The target is a peptidoglycan-binding domain-containing protein from Ferrovibrio sp.

Target sequence: MTQDYRLKSAIGADRETDPDDIWTVKNNLKNNGYFSAPPYGVTPYPDQFLLDAIKQYQKENDLKVDGIMLPDGETERHMLENFAAKSPTMWCRHCQGPHGGVYSPTVCFQCWQKGLR

Its site is made mostly of loops, with a stretch rich in tyrosine and proline next to a patch of charged residues. The binder is an 80-residue minibinder that faces the site with its first two helices.

Starting binder sequence: HLTKKEIRRLLPTIVKDMKMQIKLIVRKNRRKSKAFIRGIAERLLSQAAANIEGSKGPALAAAFRAARPGLLRFLDRAMN

A model of the two together, with the target as the first chain:
């Protein structure tokens, strides 16, 4: 399966985030030179490092510089079209949706949070 | 290879960052059991230790692992 990961939730809009989204975006930014991970590596939670990296990407690519990524928004689409290195997508055995493998190799965060294993 | 002086400089910053992430885990999972929250936090700390070892070497990773009991006590306080 070679389909690209697609955001499930907004990032940077003061709304609940999905750790699989955060993990995937941080790793994609890192692998393409926009995110310098701290010594403890990429974490699946929003932080200032992620916000700064999104803003820098937006600035360098003439996008709205707001630190926000919406599902199917201009920043996500631009990254999908232009990033050469992308994190592998995993697939949830319960909902069949994409995930980053943050809590399980087989179950996405949304299903994990519901108690599914 | 990091010196003892470099470890004493870096470790407090790393521990502070882990405490901030632990607070976010607790806040975002307030409706879940303490065991669920602890599982998430323990996974974060284990992954962080492995990443530190790979990026900065075994001495800093060992120092970070030694800080784990204190970080788990911080988690317990944050869940109250």
């Amino acid at each position: 399966m070679t389909q690209d990961y697609r955001l499930k939730s907004a990032i940077g809009a003061d709304r609940e985030t999905d750790p699989d989204d955060i993990w995937t975006v941080k790793n994609n930014l890192k692998n393409n030179g926009y995110f310098s991970a701290p010594p403890y590596g990429v974490t699946p939670y929003p932080d200032q490092f992620l916000l700064d990296a999104i803003k820098q990407y937006q600035k360098e690519n003439d996008l709205k510089v707001d630190g926000i990524m919406l599902p199917d928004g201009e920043t996500e689409r631009h990254m999908l079209e232009n990033f050469a290195a992308k994190s592998p997508t995993m697939w949830c055995r319960h909902c069949q949706g994409p995930h980053g493998g943050v809590y399980s190799p087989t179950v996405c965060f949304q299903c994990w949070q519901k108690g599914l294993r | 290879h990091l010196t003892k002086k470099e470890i004493r400089r870096l470790l407090p910053t790393i521990v502070k960052d882990m405490k901030m992430q632990i607070k976010l885990i607790v806040r975002k999972n307030r409706r879940k059991s303490k065991a669920f929250i602890r599982g998430i936090a323990e996974r974060l700390l284990s992954q962080a230790a492995a990443n530190i070892e790979g990026s900065k070497g075994p001495a800093l990773a060992a120092a970070f692992r030694a800080a784990r009991p204190g970080l788990l006590r911080f988690l317990d306080r944050a869940m109250n």

All structures and binding changes here are computed predictions, not measurements. Each mutant makes one or more swaps in the running best, initially the starting binder, and is compared with it.

## Mutant 1: Lys28Gln

Lys28, in the binder's first helix, only grazes target Arg15, Glu16, Thr17 and Gln113. Does Lys28Gln enhance predicted binding?

Result: Yes, it greatly enhances predicted binding and becomes the running best. Gln28 hydrogen-bonds to the backbone of target Gly12 and Ala13 and rests against Ala13, Arg15 and Pro46. A shorter, neutral side chain probably settles beside the target's arginine more easily than lysine. Elsewhere, binder Gln21 replaces Asp17 as a hydrogen-bond partner of target Tyr40.

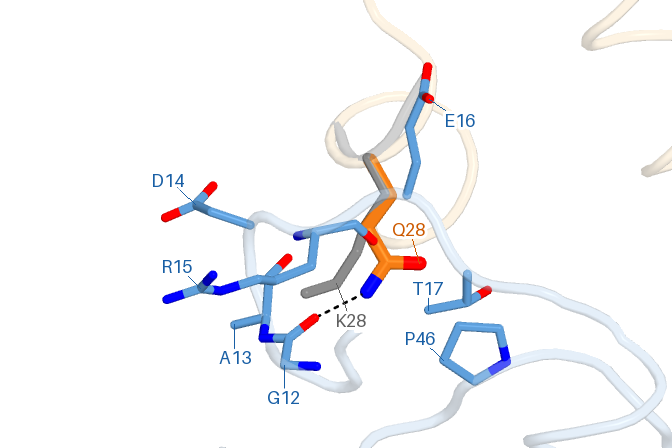
Lys28Gln near target Ala13, Arg15 and Pro46, with the old binder overlaid on the new pose, the old side chain gray, the new orange and target residues blue. In every panel, a dashed line is a polar contact in that particular model; the text goes by what most predictions agree on, which may be fewer bonds.

## Mutant 2: Asn51Leu

Asn51, in the binder's second helix, hydrogen-bonds to the backbone of target Tyr40 and Val42 and touches Tyr40 and Gly41. With Asn51Leu, is predicted binding tightened or loosened?

Result: Loosened sharply, by the look of the model. Leu51 still touches target Tyr40, but its side chain cannot hydrogen-bond. The exposed loop backbone likely needs a polar partner.

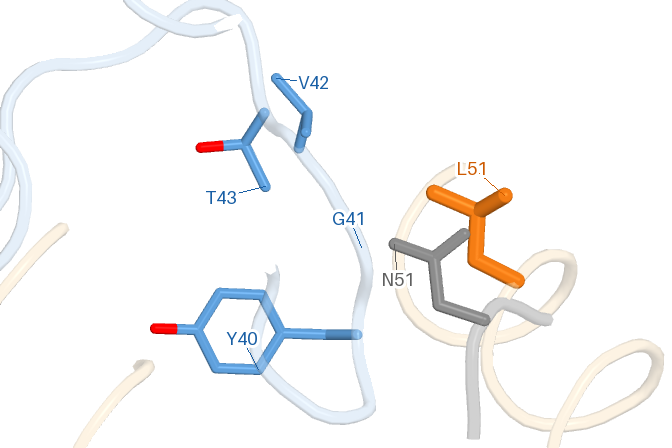
Asn51Leu beside target Tyr40, Gly41 and Val42.

## Mutant 3: Ile25Phe + Ile52Trp

Binder Ile25, in the first helix, brushes target Tyr45, while Ile52, in the second, leans on target Tyr40. Claim: Ile25Phe + Ile52Trp and the running best are predicted to bind about equally. True or false?

Result: False; the mutant is predicted to bind far worse and cannot be placed reliably on the target. The large rings may crowd the tyrosines, though neither swap is tested alone.

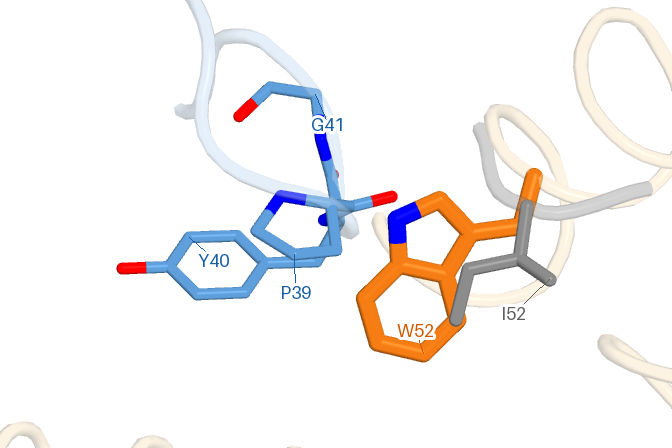
Ile52Trp overlaid on the earlier pose, near target Pro39, Tyr40 and Gly41.

## Mutant 4: Gln28Met

Binder Gln28 bonds to the backbone of target Gly12 and Ala13 and contacts Ala13, Arg15 and Pro46. How does Gln28Met fare against the running best?

Result: It fares worse in the prediction. Met28 keeps contact with target Ala13 and Pro46 only. Giving up the hydrogen bonds and the Arg15 contact with nothing in exchange probably explains the drop.

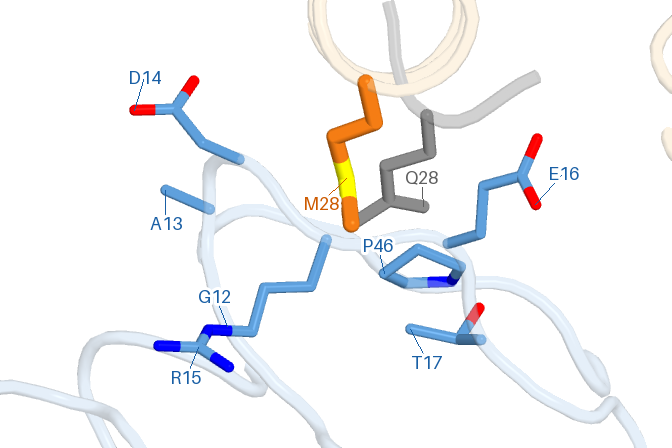
Gln28Met among target Gly12, Ala13, Arg15 and Pro46.

## Mutant 5: Met18Phe + Gln47Asp

Binder Met18, in the first helix, lies against target Tyr40, and Gln47, in the second, skims target Trp23 and Val42 through Pro44. Is Met18Phe + Gln47Asp predicted to improve on the running best?

Result: No, it is a predicted step backward. Phe18 still meets target Tyr40 and Asp47 makes little contact, but binder Gln21 loses its hold on that tyrosine. The rigid ring might disturb its neighbor, though the new charge could also matter.

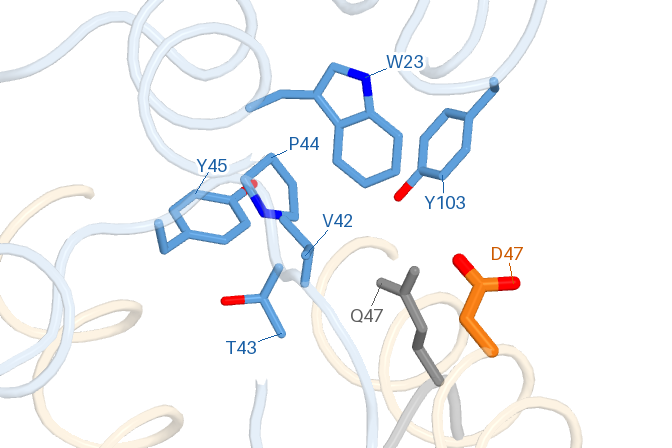
Gln47Asp near target Trp23, Val42, Thr43 and Tyr103.

## Mutant 6: Ile25Glu + Ile52Glu

Binder Ile25 sits at the edge of target Tyr45, and binder Ile52 contacts target Tyr40. Does Ile25Glu + Ile52Glu enhance predicted binding?

Result: No, it greatly reduces predicted binding, and no dependable arrangement emerges. Carboxylates are costly to pull out of water, which may make them poor neighbors for these rings.

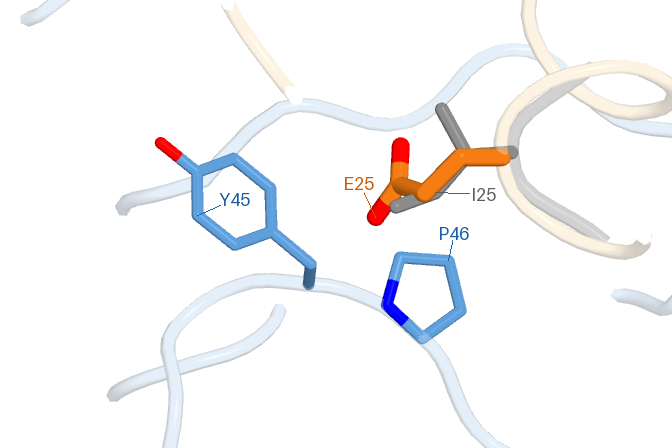
Ile25Glu overlaid on the earlier pose, near target Tyr45 and Pro46.

## Mutant 7: Gln21Trp + Ile40Trp

Gln21, in the binder's first helix, hydrogen-bonds to target Tyr40 and Thr43 and the backbone of Tyr45 and Pro46. Binder Ile40, in the second helix, touches target Tyr45. With Gln21Trp + Ile40Trp, is predicted binding tightened or loosened?

Result: Much loosened, as modelled, and the binder shifts. Trp21 rests on target Thr43 and Tyr45, while Trp40 meets target Tyr45 and Phe109 and hydrogen-bonds to Tyr103. These contacts apparently cannot replace the glutamine's network, although either swap could contribute.

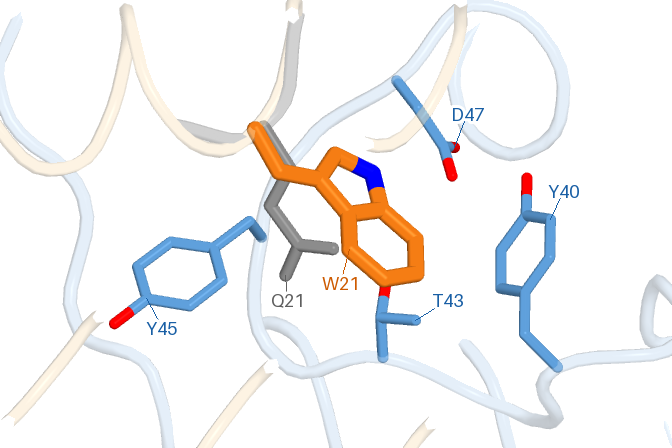
Gln21Trp near target Tyr40, Thr43 and Tyr45, with the old binder overlaid on the new pose.

## Mutant 8: Lys32Arg

Lys32, in the loop joining the binder's first two helices, hardly reaches target Glu16. Claim: Lys32Arg and the running best are predicted to bind about equally. True or false?

Result: False; the mutant is predicted to bind better and becomes the running best. Arg32 lies against target Glu16 and forms a salt bridge with it. Since the charge is unchanged, arginine's longer reach and broad tip are the likely advantage.

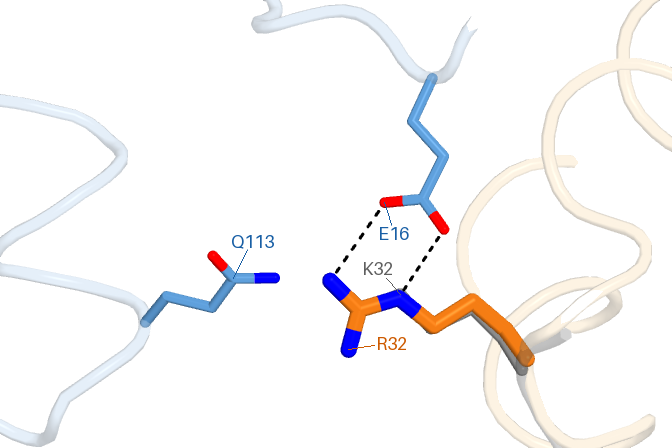
Lys32Arg with target Glu16 and Gln113.

## Mutant 9: Asn51Asp + Ile52Tyr

Binder Asn51 bonds to the backbone of target Tyr40 and Val42, and binder Ile52 touches the same tyrosine. How does Asn51Asp + Ile52Tyr fare compared with the running best?

Result: It is predicted to fare far worse, with no trustworthy placement. Aspartate lacks asparagine's side-chain hydrogen-bond donor and tyrosine adds bulk, so either might spoil the fit.

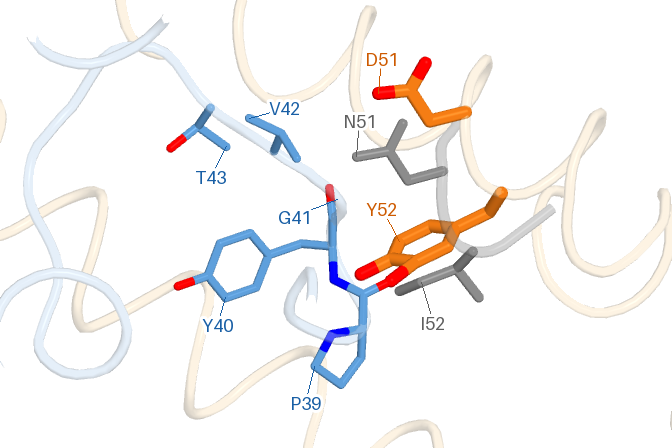
Asn51Asp + Ile52Tyr beside target Pro39 through Thr43.

## Mutant 10: Arg31Lys

Arg31, in the binder's loop, has only glancing contact with target Glu16. Would Arg31Lys be a predicted improvement on the running best?

Result: No, the two are predicted to be roughly equal, and Arg31 stays. Lys31 makes no lasting target contact, so this conservative swap probably has little to disturb.

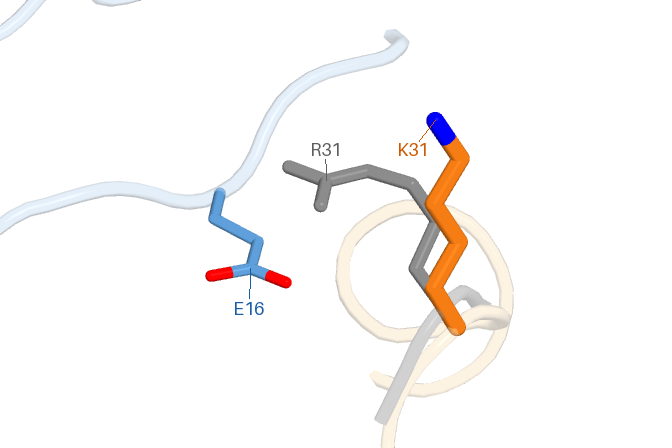
Arg31Lys near target Glu16.

## Mutant 11: Asp17Lys + Gln28Leu

In the binder's first helix, Asp17 touches target Phe49, while Gln28 bonds to the backbone of target Gly12 and contacts Ala13, Arg15 and Pro46. Does Asp17Lys + Gln28Leu enhance predicted binding?

Result: Yes, it enhances predicted binding, and both swaps enter the running best. Lys17 spans target Pro39 and Phe49. Leu28 nestles against target Asp14, Arg15 and Pro46, and its backbone hydrogen-bonds to that of target Glu16. Binder Arg30 also gains a bond to the backbone of target Asp14. Closer packing may repay the loss of glutamine's bond, but neither swap can be credited alone.

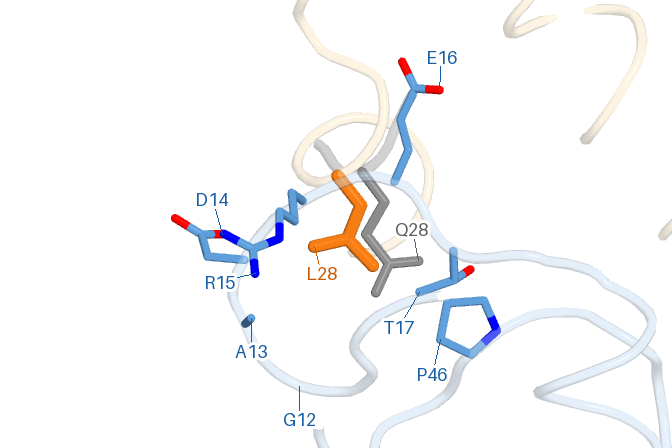
Gln28Leu among target Asp14, Arg15, Glu16 and Pro46.

## Mutant 12: Arg32Gln + Ile40Leu

Binder Arg32 forms a salt bridge with target Glu16, and binder Ile40 rests on target Tyr45. With Arg32Gln + Ile40Leu, is predicted binding tightened or loosened?

Result: Greatly loosened, going by the prediction. Gln32 merely brushes target Gln113, Leu40 moves to target Tyr103, and binder Arg43 loses its bond to target Tyr45. The missing salt bridge and the reduced contact with Tyr45 may both count.

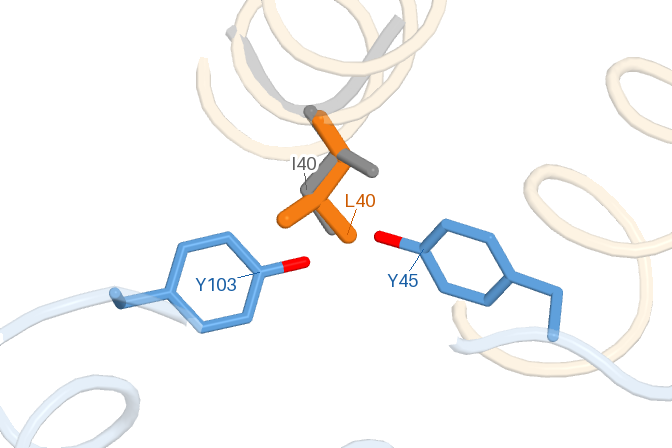
Ile40Leu near target Tyr45 and Tyr103, with the old binder overlaid on the new pose.

## Mutant 13: Arg27Gln + Ile40Asn

Binder Arg27, in the first helix, makes a salt bridge with target Asp14, and binder Ile40 contacts target Tyr45. Claim: Arg27Gln + Ile40Asn and the running best are predicted to bind about equally. True or false?

Result: False; the mutant is predicted to bind worse. Gln27 hydrogen-bonds to target Asp14, and Asn40 still touches target Tyr45. The partners survive, but amides plausibly offer less than a charge pair and a nonpolar contact.

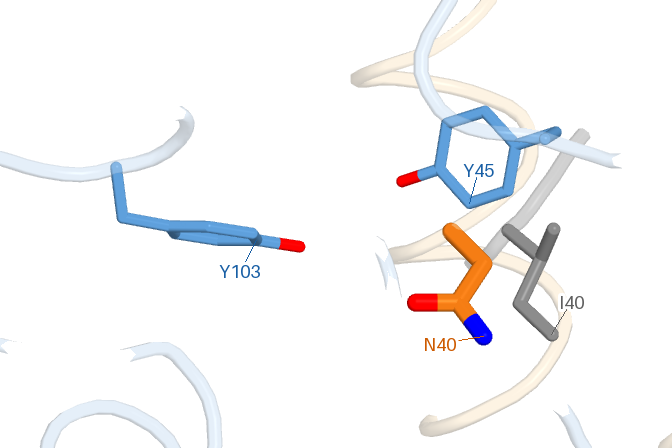
Ile40Asn near target Tyr45 and Tyr103.

## Mutant 14: Lys17Ile + Gln21Lys

Binder Lys17 touches target Pro39 and Phe49, and binder Gln21 bonds to target Tyr40, Thr43, Tyr45 and Pro46. Briefly, how does Lys17Ile + Gln21Lys fare against the running best?

Result: It fares far worse in the model and docks differently. Ile17 meets target Met90 and Pro98 through Gly100, while Lys21 bonds to the backbone of target Ala84 and Ser87. Lysine's side chain cannot accept hydrogen bonds as glutamine's can, which may help explain the move.

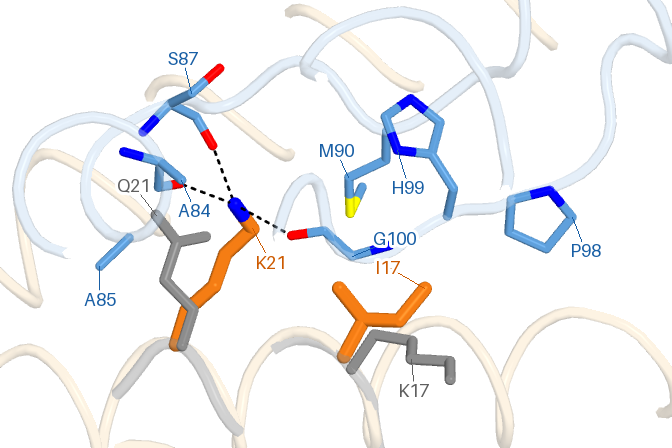
Lys17Ile + Gln21Lys near target Ala84, Ser87, Met90 and His99, with the old binder overlaid on the new pose.

## Mutant 15: Leu28Ile + Ile40Glu

Binder Leu28 engages target Asp14 through Glu16 and Pro46, and binder Ile40 lies on target Tyr45. Is Leu28Ile + Ile40Glu expected to improve on the running best?

Result: No, a large step backward is predicted. Ile28 retains only target Pro46, while Glu40 hydrogen-bonds to target Tyr45 and Tyr103. Isoleucine branches closer to the backbone and may fit the charged loop poorly, though the added charge may share the blame.

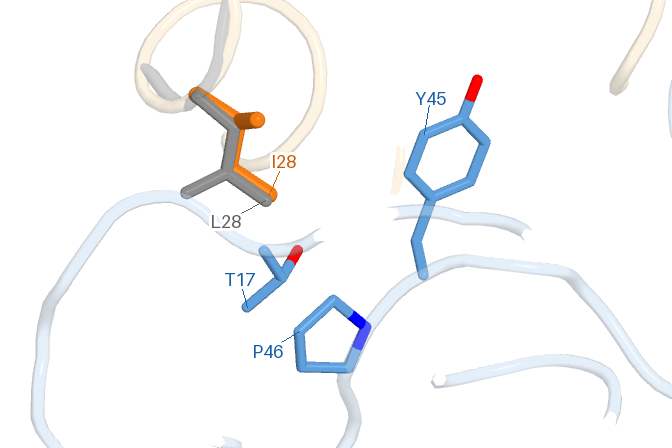
Leu28Ile near target Thr17, Tyr45 and Pro46, with the old binder overlaid on the new pose.

## Mutant 16: Asn51Tyr

Binder Asn51 holds the backbone of target Tyr40 and Val42 through hydrogen bonds. Does Asn51Tyr enhance predicted binding?

Result: No, it strongly reduces predicted binding. Tyr51 covers target Pro39, Tyr40 and Gly41 without making those bonds. Its hydroxyl probably sits too far out to replace the short amide.

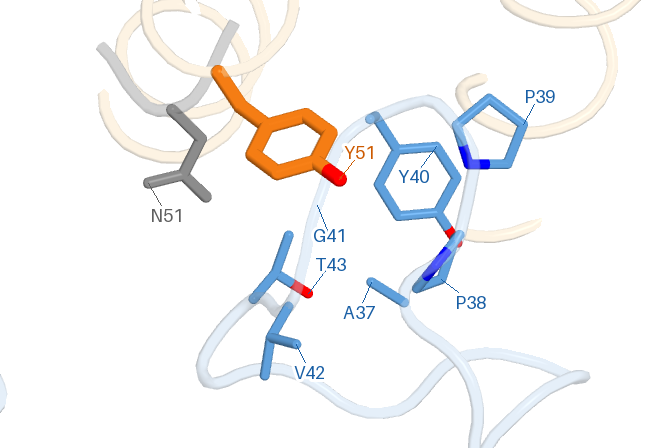
Asn51Tyr beside target Ala37 through Thr43.

## Mutant 17: Ala48Leu

Ala48, in the binder's second helix, sits against target Tyr40. With Ala48Leu, is predicted binding tightened or loosened?

Result: Loosened a great deal, as computed, and the binder's placement becomes uncertain. The helix probably passes so close to the tyrosine that leucine has no room.

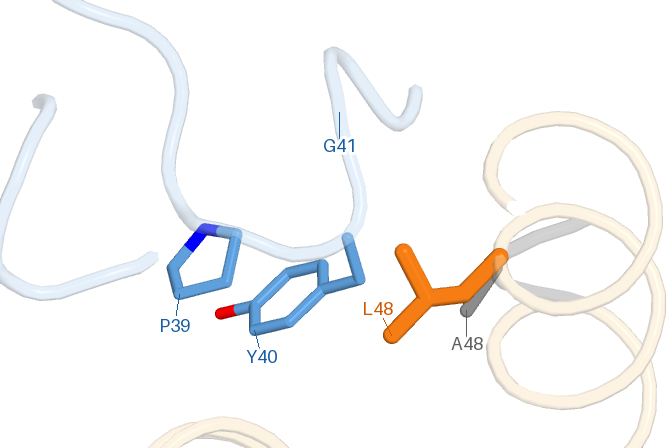
Ala48Leu overlaid on the earlier pose, near target Pro39, Tyr40 and Gly41.

## Mutant 18: Asn29Leu

Asn29, at the end of the binder's first helix, just grazes target Glu16. Claim: Asn29Leu and the running best are predicted to bind about equally. True or false?

Result: False; the mutant is predicted to bind far worse and yields no reliable complex. Asparagine's faint contact does not explain so large a loss.

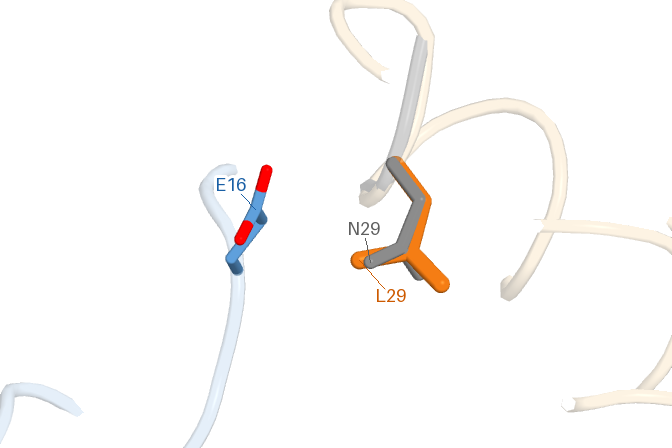
Asn29Leu overlaid on the earlier pose, near target Glu16.

## What does this target want from a binder?

The best design overall is mutant 11, which carries Asp17Lys + Lys28Leu + Lys32Arg relative to the start. It is predicted to bind far better than the starting binder, with a confidently modelled interface.

Final binder sequence: HLTKKEIRRLLPTIVKKMKMQIKLIVRLNRRRSKAFIRGIAERLLSQAAANIEGSKGPALAAAFRAARPGLLRFLDRAMN

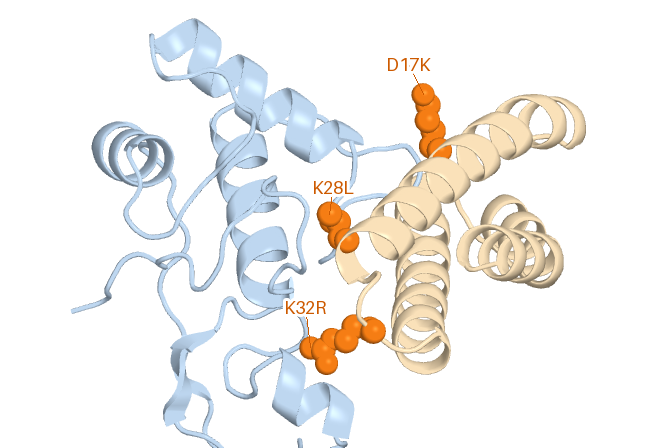
The final complex, with the target pale blue, the binder pale orange and side chains that differ from the start as orange spheres.

Along the target loop from Pro39 to Asp47, the predictions favor neutral amides at binder Gln21 and Asn51, where they can hydrogen-bond to exposed backbone. Around them, binder Met18, Ile52 and the small Ala48 enclose target Tyr40, while binder Ile25, Ile40 and Leu44 give target Tyr45 a nonpolar surface.

At the charged patch, the predictions favor binder Arg27 and Arg32 opposite target Asp14 and Glu16, supported by binder Arg30. Binder Leu28 is favored in combination with Lys17, and Asn29 is worth keeping, while position 31 accepts arginine or lysine.

The predictions disfavor replacing the central amides, enlarging Ala48, or putting large rings or acids at binder positions 25 and 52 together. Mutants that remove a salt bridge also fall behind, although each changes Ile40 as well, so those effects remain entangled.